# Editing a nanobody against a Listeria Spo0E-like protein

The target is a Spo0E-like sporulation regulatory protein from Listeria.

Target sequence: MISERQKLLNSIYQQLATVRTHSERYAENVSEKMLNASNKELELILGDVISYQLDYERKMENHPPRRRGDYDYR

Starting nanobody, numbered sequentially along its chain: EVQLVESGGGLVQPGGSLRLSCVGSGRGVDRQARGWYRQAPGQEPEFLARITFSGSTEYADSVKGRFTISRDLAKSTVYLQMDYLKPEDTAVYYCNAYRFVLGREAWGQGTQVTVSS

Modelled complex:
């Protein structure tokens, strides 16, 4: 049976696979924050990554892409 | 841009109740941790409550049992139910949205709560 911590980790990694294709620097920051994260911090990270991806998708929808990989959330 | 607007503050007698609302707008605001703080004049802001994307809640010891954070995701709104209010709860109440990875916060303008006889 998968622990709650492992479920959180798996969810974050799944999100990072997509995020990394356009935001490598952000994905590295996420990976760094995960190293010593408590379960509570992992919940915050998961929400952050999902929010980041939604913002990326909305921006691509409204603004034609200039280059893939140049997007970084400021 | 995330934008947050608080409402529901006012004047209430000791022992009374108020419910504050925080409407959020902007991309991904429903996935960010949302929280409530308060600040009385000349004081540092005090953390009160937080709700994460997964629905997990956290409360400051000073308000645990009296304040309840909740949300309505369909309206992008977070609430703070405040019961058994005391004069020391008088403050401007702020909601925020917190992005842990980037270490950034967005703040509302605040709503005044005054607890007085």

All structures and binding outcomes here are computed predictions, with no affinity measurements behind them.

## CDR3 and the loops beside it

What does threonine in place of the binder's Tyr98, in CDR3, do? The modelled interaction gets weaker, and the starting design remains the running best. The tyrosine only grazes the target's Leu44 and Asp48, yet the variant cannot be placed reliably on the target. Such light contacts do not explain the loss.

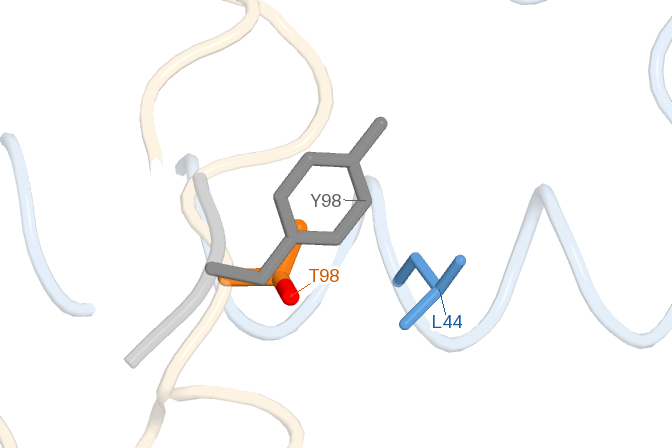
Threonine in place of the binder's Tyr98, with the old side chain gray, the new one orange and the target's Leu44 blue. The close-ups each come from a single predicted structure, whose polar contacts are dashed; only those that persist from model to model count as bonds in the text.

How does the binder fare with glycine in place of Thr52 and arginine in place of Ser56, both in CDR2, plus serine in place of Val101 in CDR3? The modelled interaction gets much weaker, so the edits are dropped. Thr52 and Ser56 hydrogen-bond to the target's Glu43. Val101 nestles against the target's Tyr26, Asn29, Val30, Ile45 and Asp48, and its backbone hydrogen-bonds to Asp48. The variant has no dependable pose. Losing either the CDR2 hydroxyls or valine's nonpolar surface could be responsible.

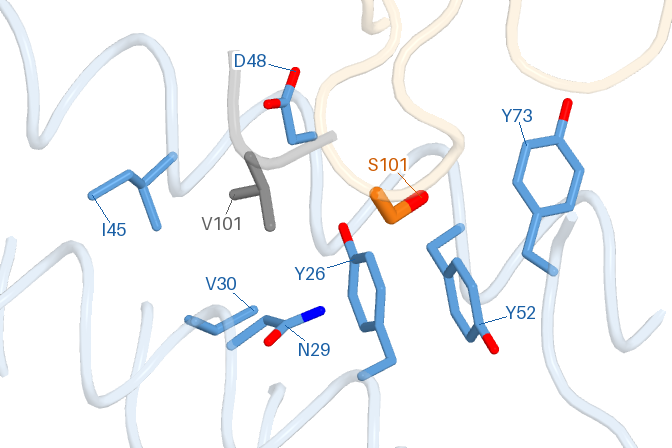
Serine in place of the binder's Val101, laid onto the earlier design's pose, with the target's Tyr26, Asn29, Val30, Ile45 and Asp48.

What about isoleucine in place of the binder's Val101, on its own? The modelled interaction weakens, and valine stays. Isoleucine is also nonpolar and branched, just one carbon larger, but the variant's position becomes uncertain. The space among the target's Tyr26, Val30 and Ile45 may have little room to spare.

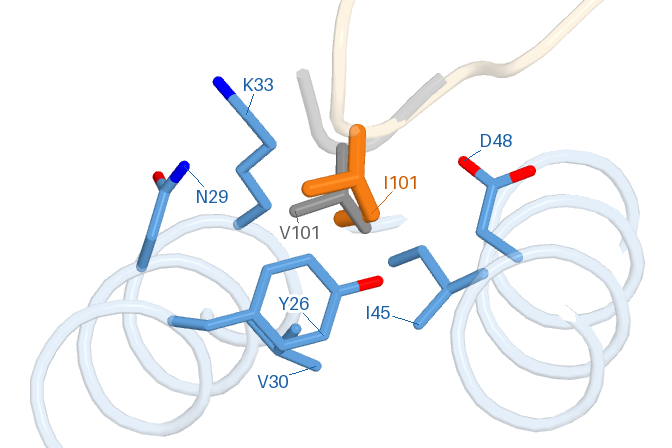
Isoleucine in place of the binder's Val101, with the target's Tyr26, Asn29, Val30, Lys33, Ile45 and Asp48.

What follows when the binder takes proline in place of Gly28, tyrosine in place of Phe53 and arginine in place of Leu102, spanning CDR1, CDR2 and CDR3? A far weaker modelled interaction results, and none is kept. The backbone of Gly28 hydrogen-bonds to the target's Ser51, Phe53 lies against its Gly47 and Ile50, and Leu102 meets its Tyr26 and Tyr73. No trustworthy arrangement emerges after the edits. Proline restricts the backbone and the other edits add polarity, but their effects cannot be separated.

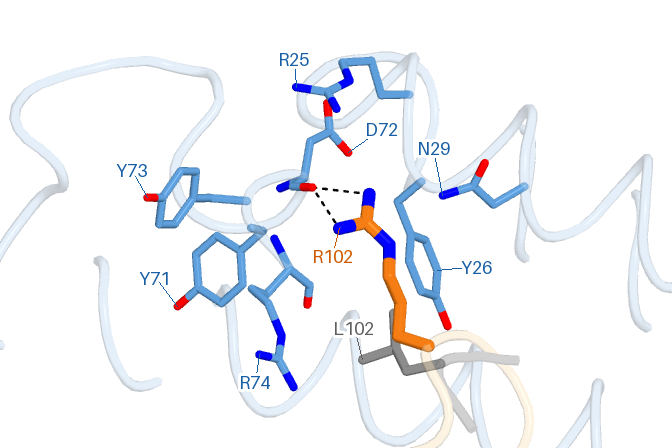
Arginine in place of the binder's Leu102, with target residues including Arg25, Tyr26, Asn29 and Tyr73.

What is the effect of asparagine in place of the binder's Gly28? The modelled interaction gets weaker, leaving the running best unchanged. With no reliable pose, the fate of the backbone hydrogen bond to the target's Ser51 is unknown. Glycine's small size and flexibility may be what lets CDR1 approach this helix closely.

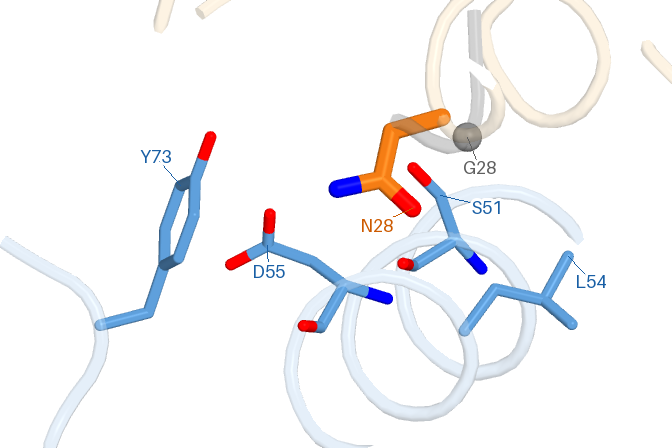
Asparagine in place of the binder's Gly28, laid onto the earlier design's pose, with the target's Ser51, Leu54, Asp55 and Tyr73.

## CDR2 and the middle of CDR3

How does leucine in place of the binder's Ser54, in CDR2, turn out? The modelled interaction gets much stronger, and this design becomes the running best. Serine hydrogen-bonds to the target's Glu43, whereas leucine rests against that residue. Glutamate has a nonpolar stem beneath its charged tip, and covering it may be worth more than the serine's bond, especially since the binder's Thr52 and Ser56 still provide hydrogen bonds to Glu43.

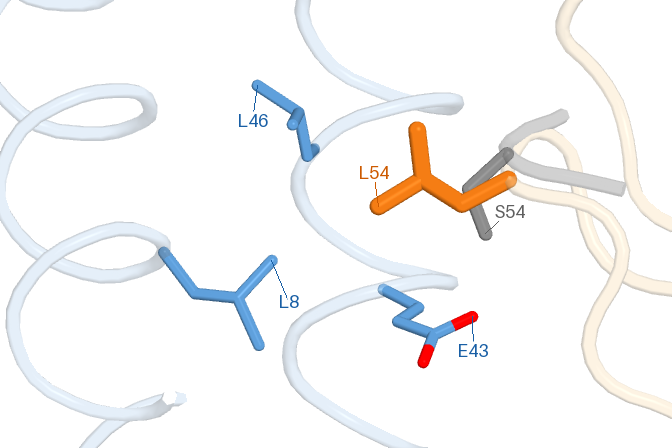
Leucine in place of the binder's Ser54, with the target's Leu8, Glu43 and Leu46.

What happens to this binder with serine in place of Thr52, asparagine in place of Leu54 and alanine in place of Val101? Its modelled interaction becomes far weaker, and the edits are discarded. In the running best, Thr52 hydrogen-bonds to the target's Glu43 and presses against both Glu43 and Leu44. Leu54 covers Glu43, and Val101 sits by the target's Tyr26, Val30 and Ile45. The variant finds no convincing placement. Every edit removes nonpolar surface, a plausible cause that this trial cannot pin on any one position.

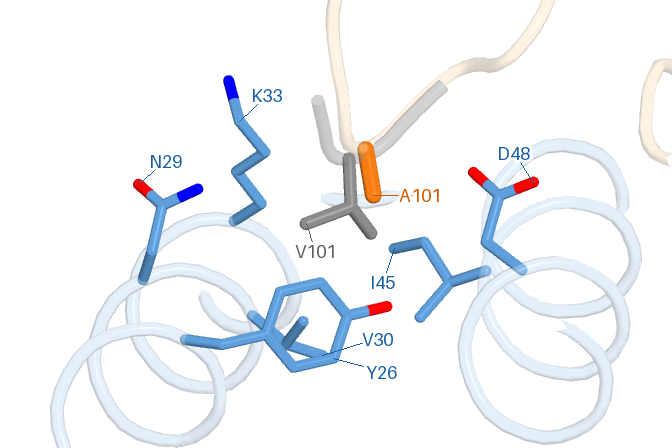
Alanine in place of the binder's Val101, with the target's Tyr26, Asn29, Val30, Lys33, Ile45 and Asp48.

What comes of valine in place of the binder's Phe100, in CDR3? The modelled interaction gets weaker, so phenylalanine stays. Its ring spans the target's Lys33, Glu41, Leu44 and Ile45. Valine retains Leu44, Ile45 and the backbone hydrogen bond to the target's Asp48, but falls short of Lys33 and Glu41.

Elsewhere, the binder's Arg99 gains a salt bridge with the target's Asp48 and contact with its Ser51, while the binder's Arg31 and Gln32 lose their hold on Ser51. The new bridge apparently does not make up for the losses.

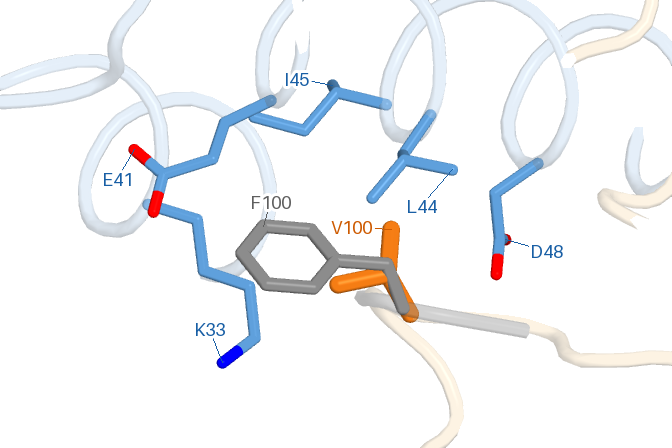
Valine in place of the binder's Phe100, with the target's Lys33, Glu41, Leu44, Ile45 and Asp48.

Where do tyrosine in place of Phe53, alanine in place of Ser56 and valine in place of Leu102 leave the binder? They make the modelled interaction much weaker and are not carried forward. Tyrosine keeps the ring's contacts with the target's Gly47 and Ile50. Alanine cannot form serine's hydrogen bond to the target's Glu43, and the shorter valine only brushes the target's Tyr26.

The binder's Arg31 gains contact with the target's Leu54. However, the binder loses the salt bridge from Arg27 to the target's Glu61, the hydrogen bond from Gln32 to the target's Ser51, and the backbone bond from Thr57 to the target's Lys40. With changes so widespread, no single edit can be blamed.

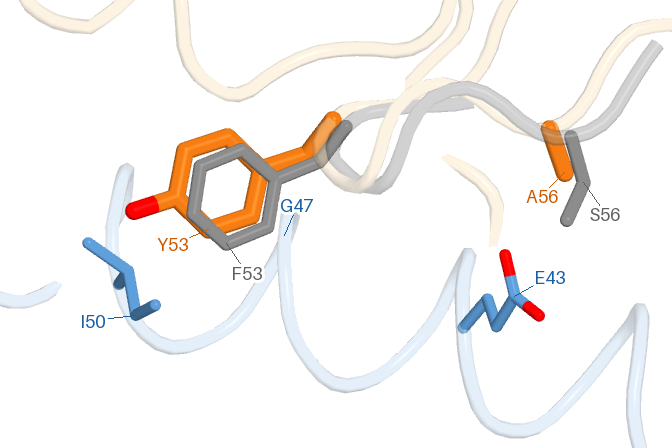
Tyrosine in place of the binder's Phe53 and alanine in place of its Ser56, with the target's Glu43, Gly47 and Ile50.

What does glycine in place of the binder's Leu54 do? The modelled interaction weakens sharply, and leucine is retained. With no side chain, glycine hardly reaches the target's Glu43. Since leucine outperforms both serine and glycine, its nonpolar bulk is the likely asset here.

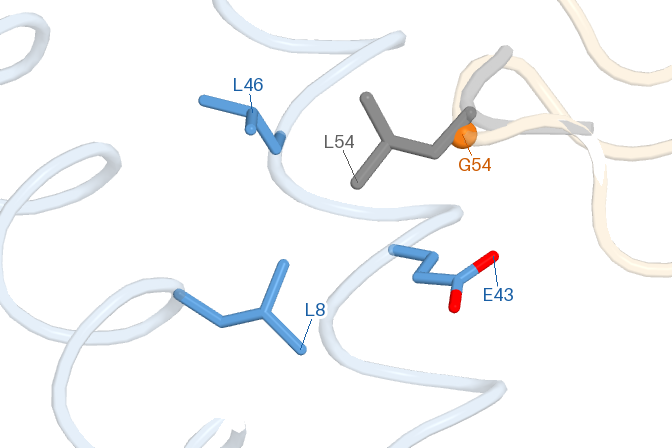
Glycine in place of the binder's Leu54, with the target's Leu8, Glu43 and Leu46.

## The surface around the target's Leu44 and Asp48

How does the binder respond to aspartate in place of Ser56, tryptophan in place of Tyr98 and leucine in place of Phe100? The modelled interaction gets far weaker, and the running best stands. The variant cannot be positioned with any certainty, so explanations are tentative. Aspartate puts a negative charge where serine bonds to the target's negative Glu43. Tryptophan adds bulk where tyrosine skims the target's Asp48, and leucine lacks the ring that reaches the target's Lys33 and Glu41. Any of these could contribute.

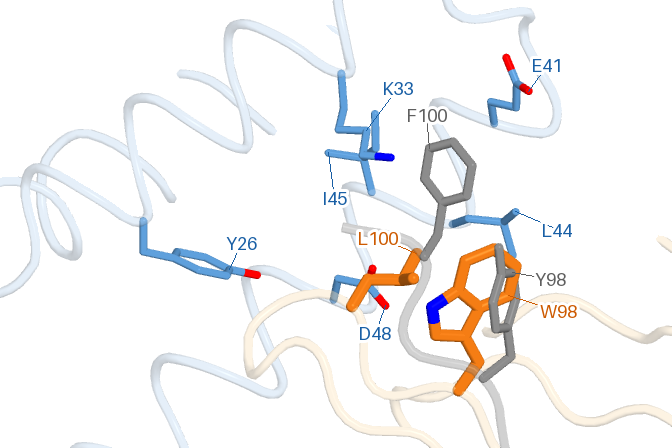
Leucine in place of the binder's Phe100 and tryptophan in place of its Tyr98, laid onto the earlier design's pose, with target residues including Lys33, Glu41, Leu44, Ile45 and Asp48.

What does alanine in place of the binder's Val101 do by itself? It leaves the modelled interaction much weaker and is dropped. Alanine lacks the branches that meet the target's surface around Tyr26, Val30 and Ile45, and no reliable pose remains. Together with the isoleucine trial, this suggests a close fit that alanine underfills and isoleucine crowds.

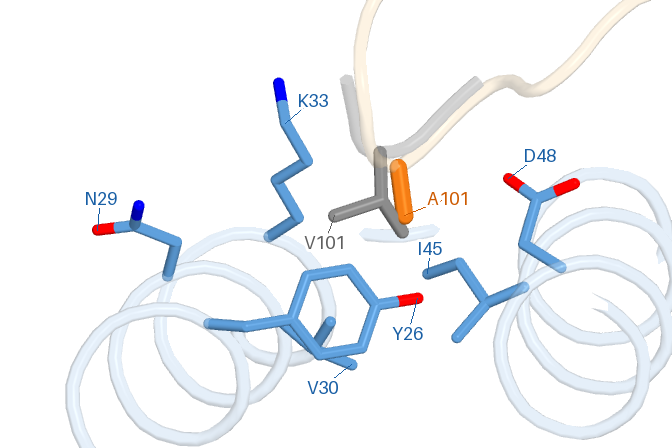
Alanine alone in place of the binder's Val101, with the target's Tyr26, Asn29, Val30, Lys33, Ile45 and Asp48.

And isoleucine in place of the binder's Phe100? The modelled interaction gets weaker, so the ring is kept. Isoleucine contacts the target's Glu41, Leu44 and Ile45 and preserves the backbone bond to its Asp48, but misses its Lys33. The binder's Arg27 also loses contact with the target's Leu54 and its salt bridge to the target's Glu61. Both valine and isoleucine fail to reach Lys33, which suggests that phenylalanine's length and breadth matter.

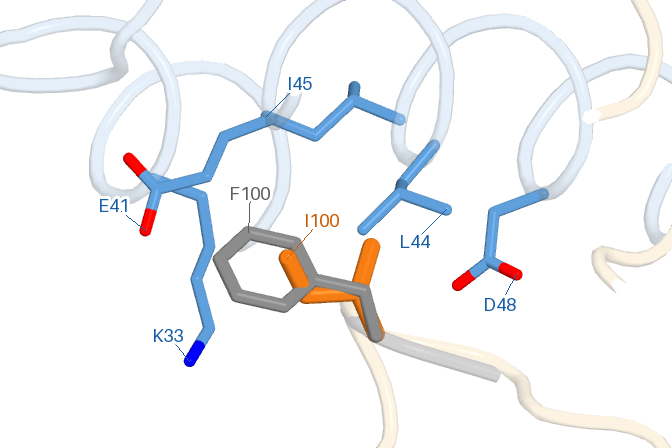
Isoleucine in place of the binder's Phe100, with the target's Lys33, Glu41, Leu44, Ile45 and Asp48.

What results from asparagine in place of the binder's Tyr98? The modelled interaction becomes much weaker, and tyrosine stays. Both residues make only glancing contact with the target's Asp48, although the binder's Thr57 loses its backbone hydrogen bond to the target's Lys40. The local contacts do not account for so large a change; the tyrosine may instead support the shape of the binder's loops.

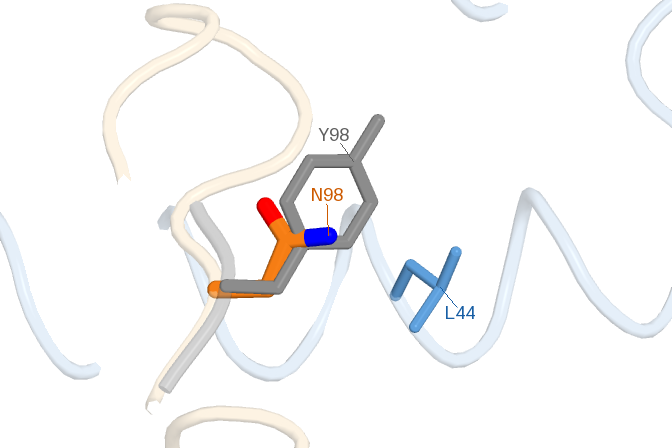
Asparagine in place of the binder's Tyr98, with the target's Leu44.

## CDR1 and the flanks of CDR3

How does tyrosine in place of the binder's Arg31, in CDR1, fare? The modelled interaction gets stronger, making this the running best. Arginine lies along the target's Gly47, Ile50 and Ser51. Tyrosine keeps those contacts and adds the target's Leu54. A broad ring probably suits this largely nonpolar helix face better than a flexible, charged chain, particularly where Gly47 leaves room for a close approach.

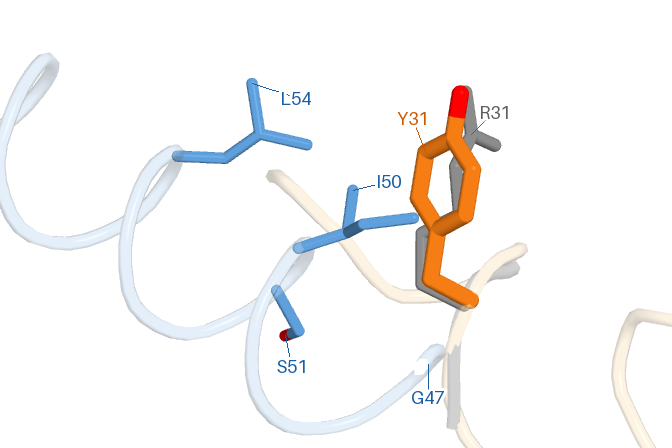
Tyrosine in place of the binder's Arg31, with the target's Gly47, Ile50, Ser51 and Leu54.

What about arginine in place of the binder's Tyr98? The modelled interaction weakens, and the edit is set aside. Despite its positive charge, arginine forms no salt bridge with the target's Asp48 and, like tyrosine, just grazes it. The contacts again offer no explanation, though the losses with threonine, asparagine and arginine all fit a structural role for tyrosine.

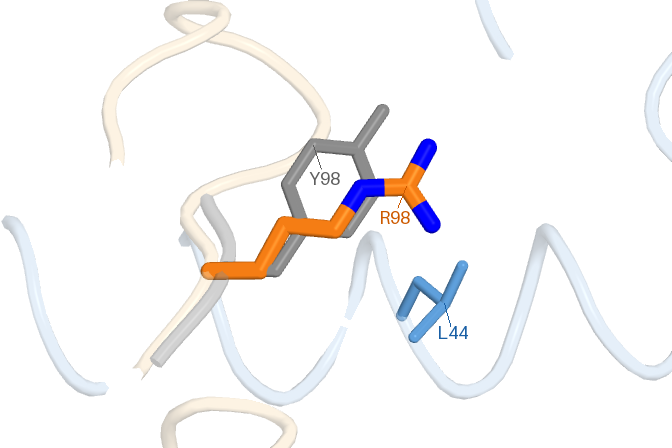
Arginine in place of the binder's Tyr98, with the target's Leu44.

What happens when the binder has leucine in place of Ala33 in CDR1, with aspartate in place of Arg99 and aspartate in place of Gly103 in CDR3? The modelled interaction gets stronger, and all three edits are carried forward. Alanine scarcely reaches the target's Leu44, while leucine settles against it. Position 99 gives up a salt bridge with the target's Asp55 and now touches the target's Asp48, bringing like charges close together. Position 103 has no lasting target contact before or after, and the binder's Ser56 loses its hydrogen bond to the target's Glu43.

The added nonpolar contact at Leu44 may outweigh these apparent costs, but no trial isolates it, and neither aspartate is shown to help.

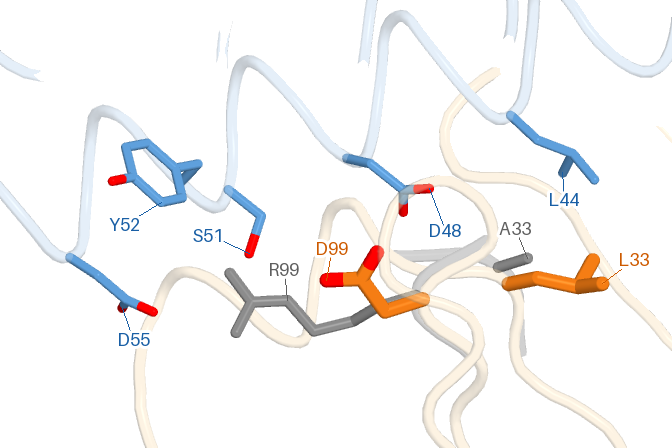
Aspartate in place of the binder's Arg99 and leucine in place of its Ala33, with the target's Leu44, Asp48, Ser51, Tyr52 and Asp55.

## The whole interface

The design from that trial is the best overall, carrying Tyr31, Leu33, Leu54, Asp99 and Asp103. Its modelled interaction is far stronger than the starting design's, and its interface is predicted with confidence.

Final sequence: EVQLVESGGGLVQPGGSLRLSCVGSGRGVDYQLRGWYRQAPGQEPEFLARITFLGSTEYADSVKGRFTISRDLAKSTVYLQMDYLKPEDTAVYYCNAYDFVLDREAWGQGTQVTVSS

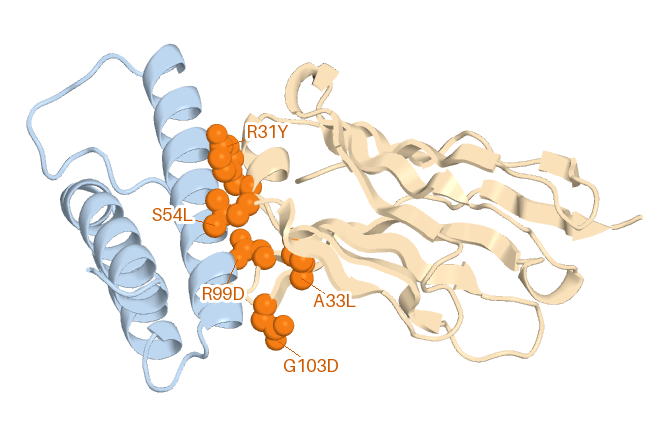
The whole final complex, with the target pale blue, the binder pale orange and the side chains that differ from the start shown as orange spheres.

## What this target wants from a binder

The predictions favor close-fitting, largely nonpolar side chains along the target's helices. In the binder's CDR3, they favor phenylalanine at 100, reaching from the target's Leu44 and Ile45 to its Lys33 and Glu41, and valine at 101, by the target's Tyr26, Val30 and Ile45. Both use their backbones to hydrogen-bond to the target's Asp48. Tyrosine is preferred at binder position 98 despite its faint contact.

In CDR1 and CDR2, the predictions favor glycine at 28 beside the target's Ser51, tyrosine at 31 along the helix from the target's Gly47 to its Leu54, and leucine at 54 against the target's Glu43. The best design also uses Thr52 to bond to the target's Glu43, Phe53 to cover its Leu46, Gly47 and Ile50, Leu33 to meet its Leu44, and Leu102 to meet its Tyr26. Those binder positions were edited only in combination, so their needs are less certain.

The predictions argue against shrinking or enlarging the binder's Val101, trading its Phe100 for a smaller branched residue, stripping bulk from position 54, or casually replacing Gly28 or Tyr98. They also caution against choosing edits for polar bonds alone: against this target, the modelled interaction can get stronger when a hydrogen bond or salt bridge is lost and nonpolar contact is gained.